# Side-chain substitutions in a minibinder for a pyridoxamine 5'-phosphate oxidase family protein

The target was a pyridoxamine 5'-phosphate oxidase family protein from Haloarculaceae.

Target sequence: MRELSDEAVVEILTENGIGVLALSSPTGNPYPIPVAFGYDPASDSLAFHLSESDGSRKHRALRADANVGFTVYEETEPRSVWRSVIVTGTLVETTYSDVEPALASLASNTQFAPNPVSWDDTSTTTPYELRIDDWSGREFRVG

Starting binder: SDEEEIDMLHYIIIQLKVAIEFLKRQLASGSQGDPKTLRREIRIGQKAVRLIREYLERRRRQQ

Predicted structure:
Amino acid sequence: MRELSDEAVVEILTENGIGVLALSSPTGNPYPIPVAFGYDPASDSLAFHLSESDGSRKHRALRADANVGFTVYEETEPRSVWRSVIVTGTLVETTYSDVEPALASLASNTQFAPNPVSWDDTSTTTPYELRIDDWSGREFRVG
Amino acid sequence: SDEEEIDMLHYIIIQLKVAIEFLKRQLASGSQGDPKTLRREIRIGQKAVRLIREYLERRRRQQ
């Protein structure tokens, strides 16, 4: 297992569109959720299009503590090389004007180009930005 | 408001780009739809993105 360069971390964030956002609950229990995301290296913007409803567990967790973790992993050579990124920072509500380049980059990920709009007709979606405090990347090879 | 309208247009651009990429994937796979129809829909979507960006740019310059 080796530590990845910043360039490799940027590559992973740019080429993927699905990851896991880790929230803190008010009781301290971790609350991980799968999310679609986009990253724009030009502005260093990491953005999410999250469904939001009043009283949701996600919404309550963010109101209590906006500090979050985020991870993405990929298999770069089938069954032989895996890479992962961990990001820590603060998740804040924003506008589509601010994060359009990041969210639009999701559209160019050919493996997964999910529409970030909720499938639930009663849900609304809101753009969020993760203000990055730190990141790290790891690679491991199975021999 | 003016800010809400601008924000909505950025959201529409995002949705158009997502739709264009789905159509491009369908065209490349050859598995669904008439290729002429898919190409036309992609071209219309790309033109819509361009027109929205031109409107946004004009509006920014008027402020």

All structures and outcomes here were predicted rather than measured, and real binding may differ.

## 1. Y11->M, K17->Y, V18->L

Between this candidate and the starting design, neither was predicted to bind better. Binder M11 kept target Y96 and traded V117 for W119 and T122. Binder Y17 settled against target A104, while L18 lost target N115. The starting design remained the baseline, the best design so far.

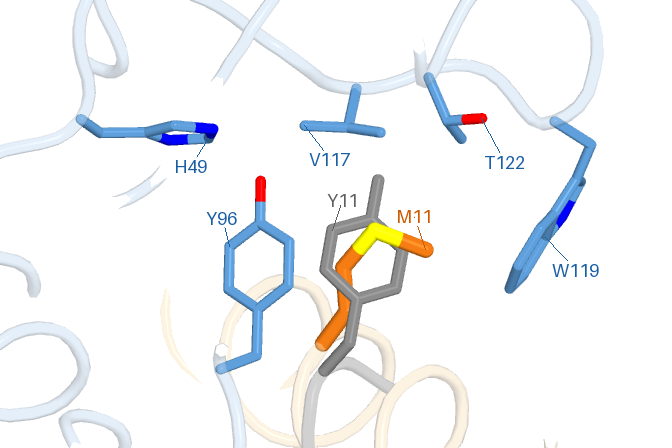
Y11->M near target Y96, V117, W119 and T122, with the old side chain gray, the new one orange and target residues blue. Dashes in these pictures mark polar contacts in a single prediction; a bond that most other predictions lack is treated as absent in the text.

## 2. I6->P, F22->N

Predicted binding deteriorated, and the candidate could not be placed reliably on the target. Neither original residue had made a steady contact, so one possible cause was proline, which lacks a backbone NH, disturbing the binder's first helix.

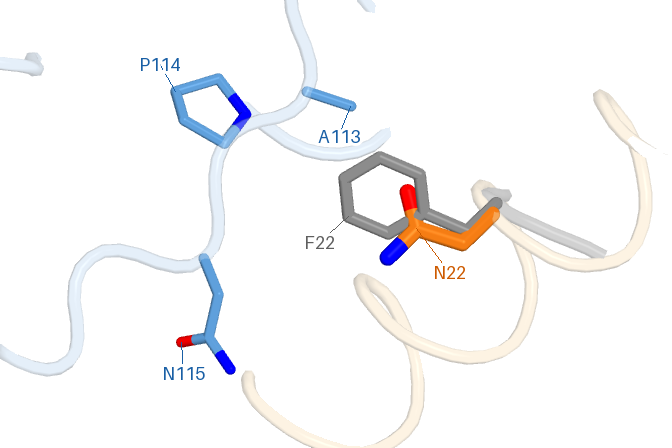
F22->N, overlaid on the baseline pose, near target A113, P114 and N115.

## 3. I14->T, F22->I, R25->E

Modelled recognition was poorer than in the baseline, with no dependable binding mode. Binder I14 had rested against target Y96, E100 and L103, and R25 had hydrogen-bonded to the backbone of target T110. Threonine may have been too polar for that patch, and glutamate cannot replace arginine as a donor.

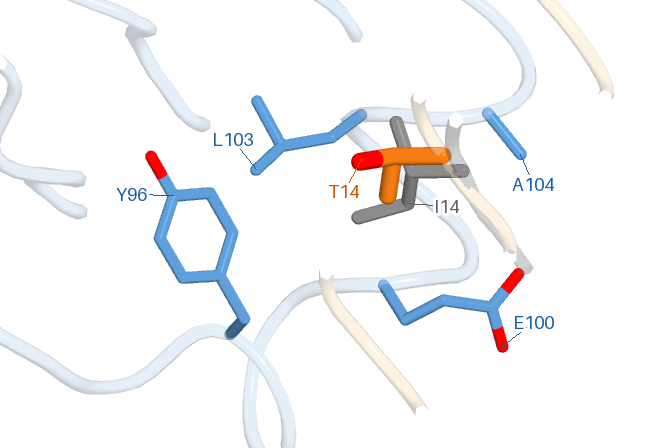
I14->T among target Y96, E100, L103 and A104.

## 4. I6->M, D7->E, V18->E

With these substitutions, computed affinity fell and the binder's placement became uncertain. Binder D7 had hydrogen-bonded to the backbone of target Y96 and S97, while V18 had touched target A107 and N115. Lengthening the former or putting a charge at the latter could have been responsible.

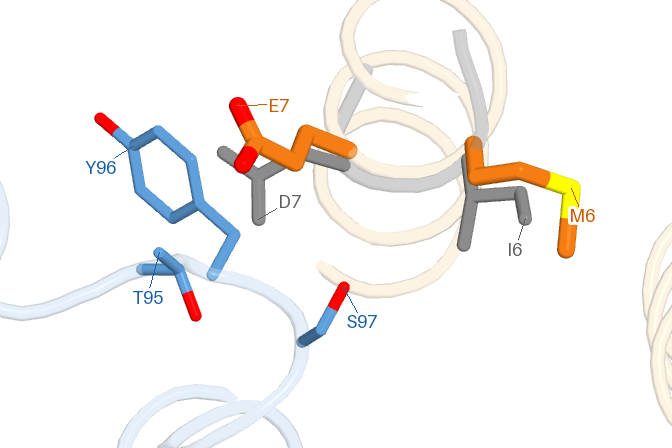
D7->E and I6->M, overlaid on the baseline pose, near target T95, Y96 and S97.

## 5. K17->F, V18->F, E21->A

These substitutions appeared to boost predicted binding, and the candidate became the baseline. Binder F18 kept valine's partners and also reached target L106, T110 and P116. Binder F17 packed against target A104, which lysine had only grazed, and A21 stayed on target A107. Greater nonpolar burial probably helped, although no substitution was tested alone.

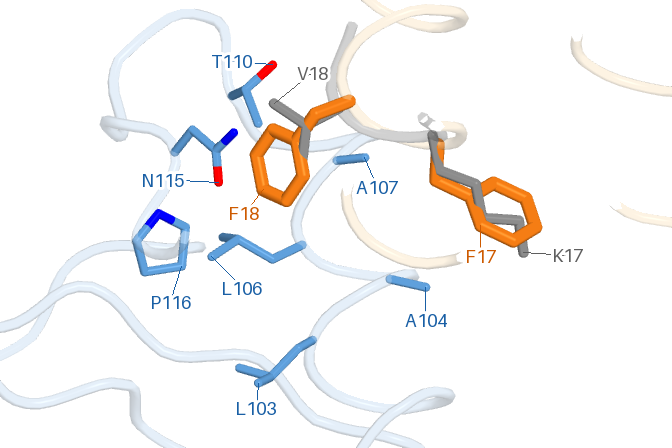
V18->F and K17->F against target A104, L106, A107, T110, N115 and P116.

## 6. Y11->K, I14->V, F22->S

This combination was expected to raise affinity and was carried forward. Binder V14 retained target Y96, E100 and L103, and S22 made no steady contact. Binder K11 kept target Y96 but gave up V117, W119 and a hydrogen bond to S118. Binder Q15 also lost its hydrogen bonds to the target. Although binder D7 gained one to target S97, the contacts did not readily explain the improvement.

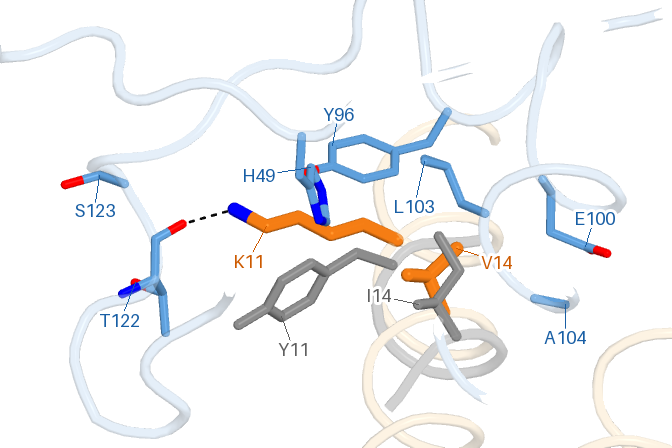
I14->V and Y11->K near target Y96, E100 and L103.

## 7. I6->V, R40->L, I44->E

Of baseline and candidate, the better predicted binder was the candidate, which became the new baseline. Binder V6 only brushed target S97, as isoleucine had, and positions 40 and 44 on the second helix stayed off the interface. Binder K24 newly met target Q111, so the benefit may have been indirect.

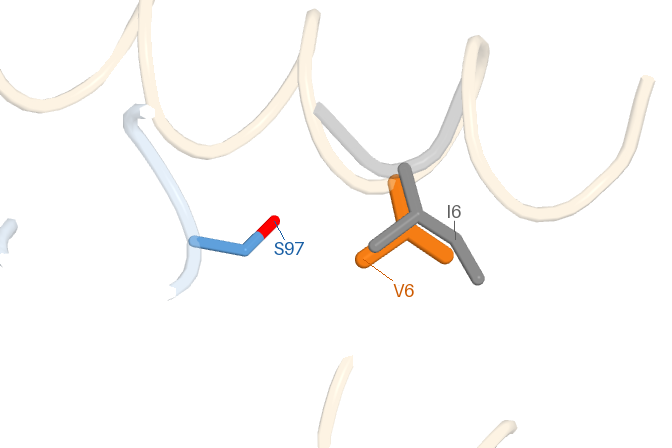
I6->V beside target S97.

## 8. H10->Y, E41->L

Predicted binding deteriorated sharply. Binder Y10 still lay against target Y96 and S97, but touched target E100 without histidine's hydrogen bond. Binder A21 and K24 also lost target Q111. Since L41 made no steady contact, position 10 was the likelier cause.

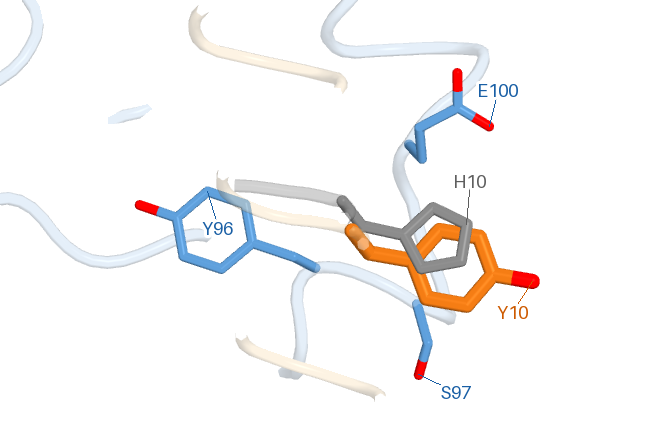
H10->Y beside target Y96, S97 and E100.

## 9. H10->R, F18->S, R25->M

Modelled recognition was far poorer than in the baseline. Binder R10 formed a salt bridge with target E100, but S18 surrendered phenylalanine's packing against target L106, A107 and T110. Binder M25 touched target T110 without the backbone hydrogen bond. The new charge pair apparently could not offset these losses.

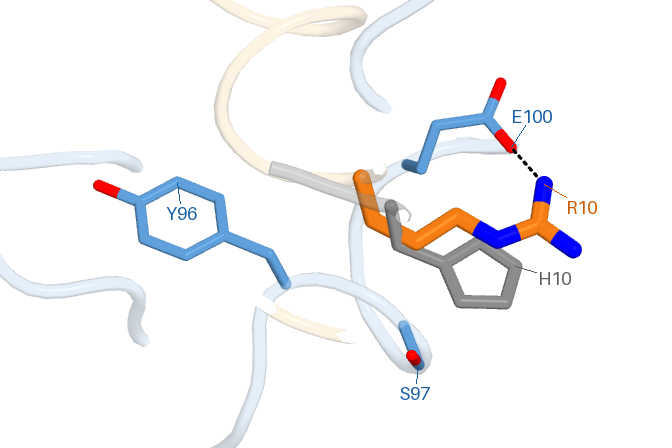
H10->R beside target Y96, S97 and E100.

## 10. D7->S, H10->N, R25->H

When these substitutions entered the binder, computed affinity fell steeply and no reliable complex emerged. Each original residue had hydrogen-bonded to the target, and the smaller replacements may have failed to reach the same partners.

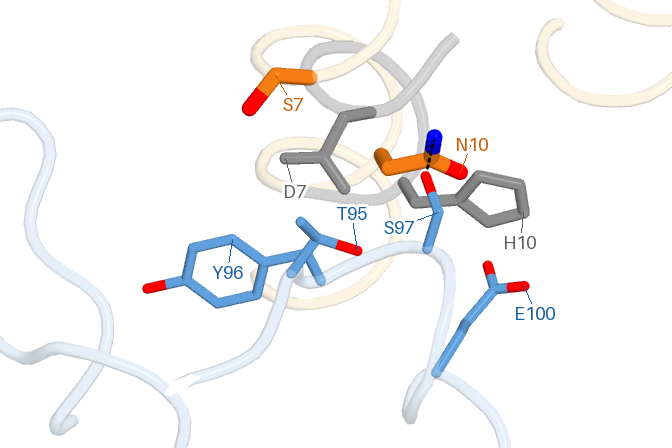
H10->N and D7->S near target T95, Y96, S97 and E100.

## 11. D7->E, V14->I, A21->E

This set appeared to compromise predicted binding severely. Binder E7 kept the backbone hydrogen bonds but lacked aspartate's additional bond to target S97. Binder I14 added target P116 and V117, while E21 met target A107 and S108 in place of Q111. The extra contacts thus did not amount to a better fit.

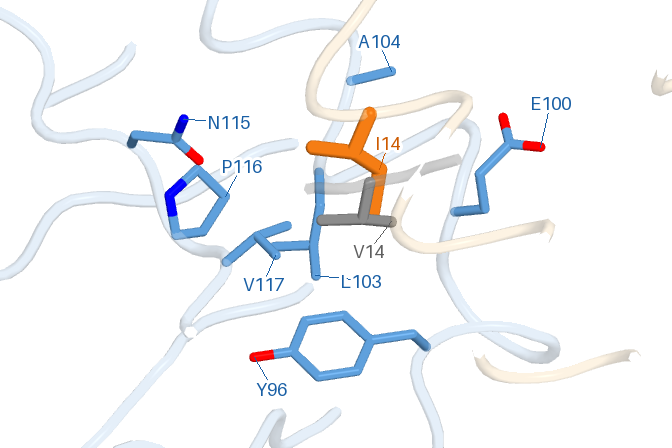
V14->I among target Y96, E100, L103, P116 and V117.

## 12. H10->N, F17->S, A21->Q

These changes were expected to lower affinity greatly. Binder N10 hydrogen-bonded to target S97 instead of E100, and S17 offered target A104 less nonpolar surface. Binder Q21 lay on target A107 and S108, while K24 and R25 lost their links to target Q111 and T110. Both ends of the interface may have suffered.

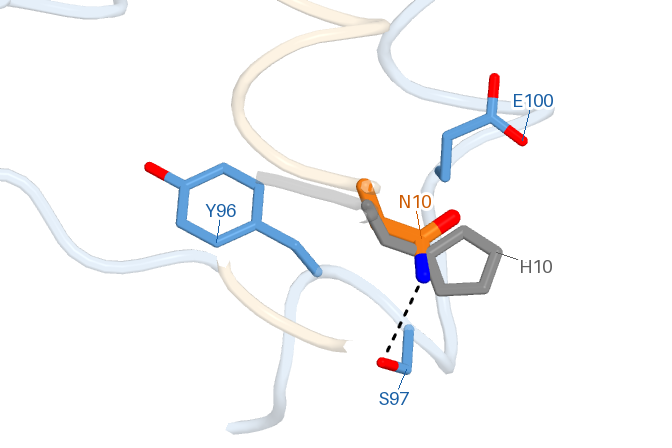
H10->N beside target Y96, S97 and E100.

## 13. V14->I, Q62->A

Of the two designs, the baseline was by far the better predicted binder. Binder I14 touched the same target residues as valine, yet A21 and K24 lost target Q111. With binder position 62 off the interface, the extra methyl group at 14 plausibly changed how the helix sat, though an effect of A62 could not be excluded.

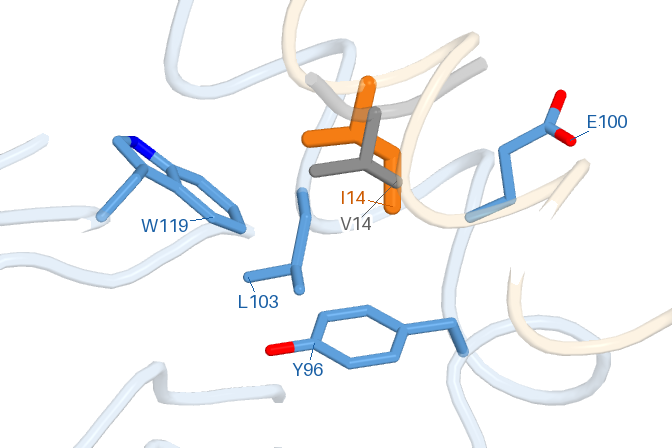
V14->I near target Y96, E100, L103 and W119.

## 14. H10->S, F18->Y, R25->P

Modelled binding deteriorated greatly. Binder S10 lost the hydrogen bond to target E100, and P25, a likely helix breaker, made no steady contact. Binder Y18 left target L106 and T110 for H49, N115 and P116, perhaps to accommodate its hydroxyl group.

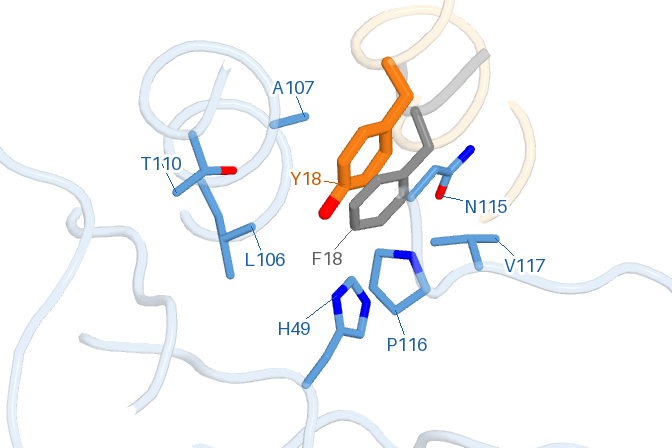
F18->Y among target H49, L106, A107, T110, N115 and P116.

## 15. K11->I, I13->K, F18->H

Predicted recognition was much poorer, with no trustworthy placement of the binder. Binder K11 had leaned on target Y96, and I13 on target E100. Histidine may have been too polar for the site binder F18 had filled, but the three effects could not be separated.

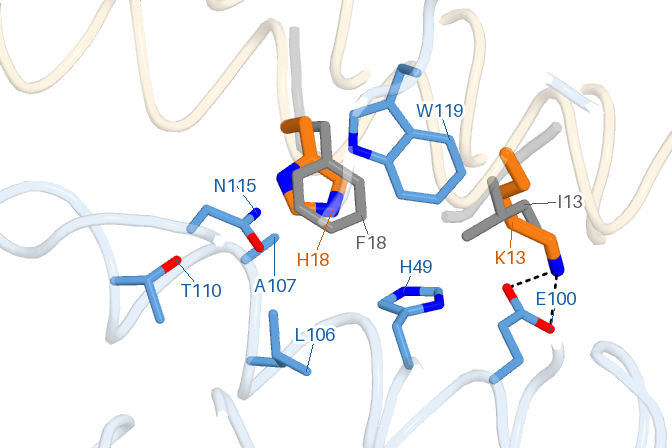
F18->H and I13->K near target E100, L106, A107 and T110.

## 16. V6->Q, A21->F

With this pair, computed affinity fell sharply. Binder Q6 made no steady contact. Binder F21 met target A107 and S108 rather than Q111, as E21 and Q21 had, and R25 lost its bond to target T110. A large side chain at 21 may have propped this end of the helix away.

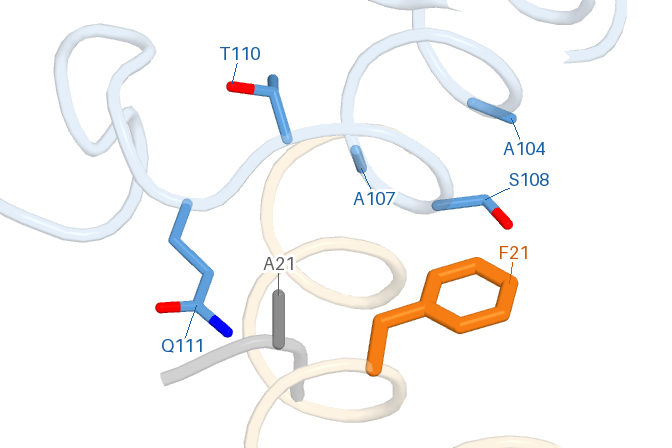
A21->F near target A107, S108, T110 and Q111.

## 17. D7->E, V14->I, F17->K

These substitutions appeared to weaken predicted binding greatly. Binder E7 kept the backbone hydrogen bonds, I14 added target V117, and K17 still touched target A104. However, the binder shifted and lost its links through A21, K24 and R25 to target Q111 and T110. Earlier candidates that restored I14 had also lost contact with target Q111.

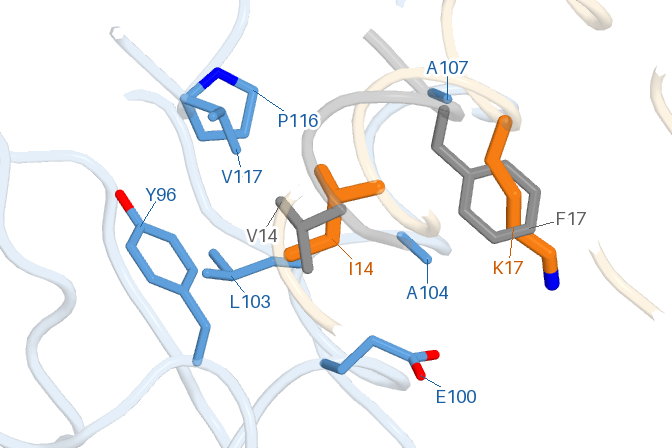
V14->I and F17->K near target Y96, L103, A104 and V117.

## 18. I12->N, F17->L

This pair was expected to raise affinity, and both substitutions were kept. Binder L17 packed against target A104, as phenylalanine had, N12 made no steady contact, and V14 lost target E100. Leucine may have suited the small alanine surface better, or asparagine a position outside the interface, but the contacts did not settle the matter.

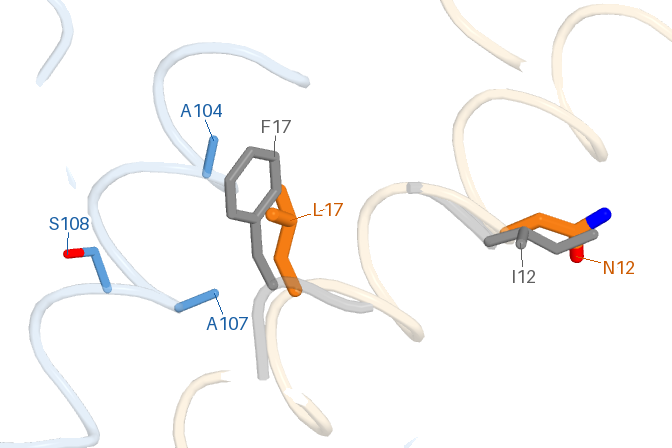
F17->L and I12->N with target A104, A107 and S108.

## What the predictions favored

Candidate 18 was the best design overall, with far better predicted binding than the start. It carried I6->V, Y11->K, I12->N, I14->V, K17->L, V18->F, E21->A, F22->S, R40->L and I44->E.

Final binder: SDEEEVDMLHKNIVQLLFAIASLKRQLASGSQGDPKTLRLEIREGQKAVRLIREYLERRRRQQ

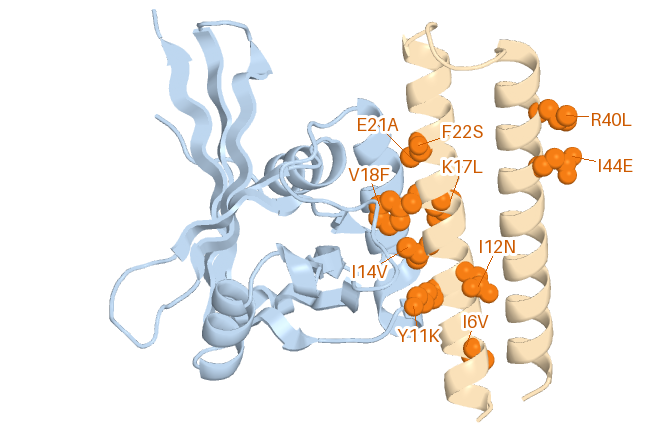
The final complex, with the target pale blue, the binder pale orange and side chains that differ from the start as orange spheres.

The predictions favored an interface carried by the binder's first helix, with polar anchors at both ends. At one end, binder D7 hydrogen-bonded to target Y96 and S97, and H10 to target E100. Binder K11 rested on target Y96 and I13 on target E100, which also formed a salt bridge with R53 of the binder's second helix. At the other end, binder R25 bonded to the backbone of target T110, while A21 and K24 lay against target Q111.

Between these anchors, the predictions favored nonpolar side chains of matched size: a compact valine at 14 against target Y96 and L103, leucine at 17 over target A104, and phenylalanine at 18 against target H49, L106, A107, T110 and W119.

Because substitutions came in groups, the preferences at single positions remained inferences. The predictions argued against replacing binder D7, H10 or R25, and against polar groups at 18, bulk at 21, a return to isoleucine at 14 and proline in the first helix.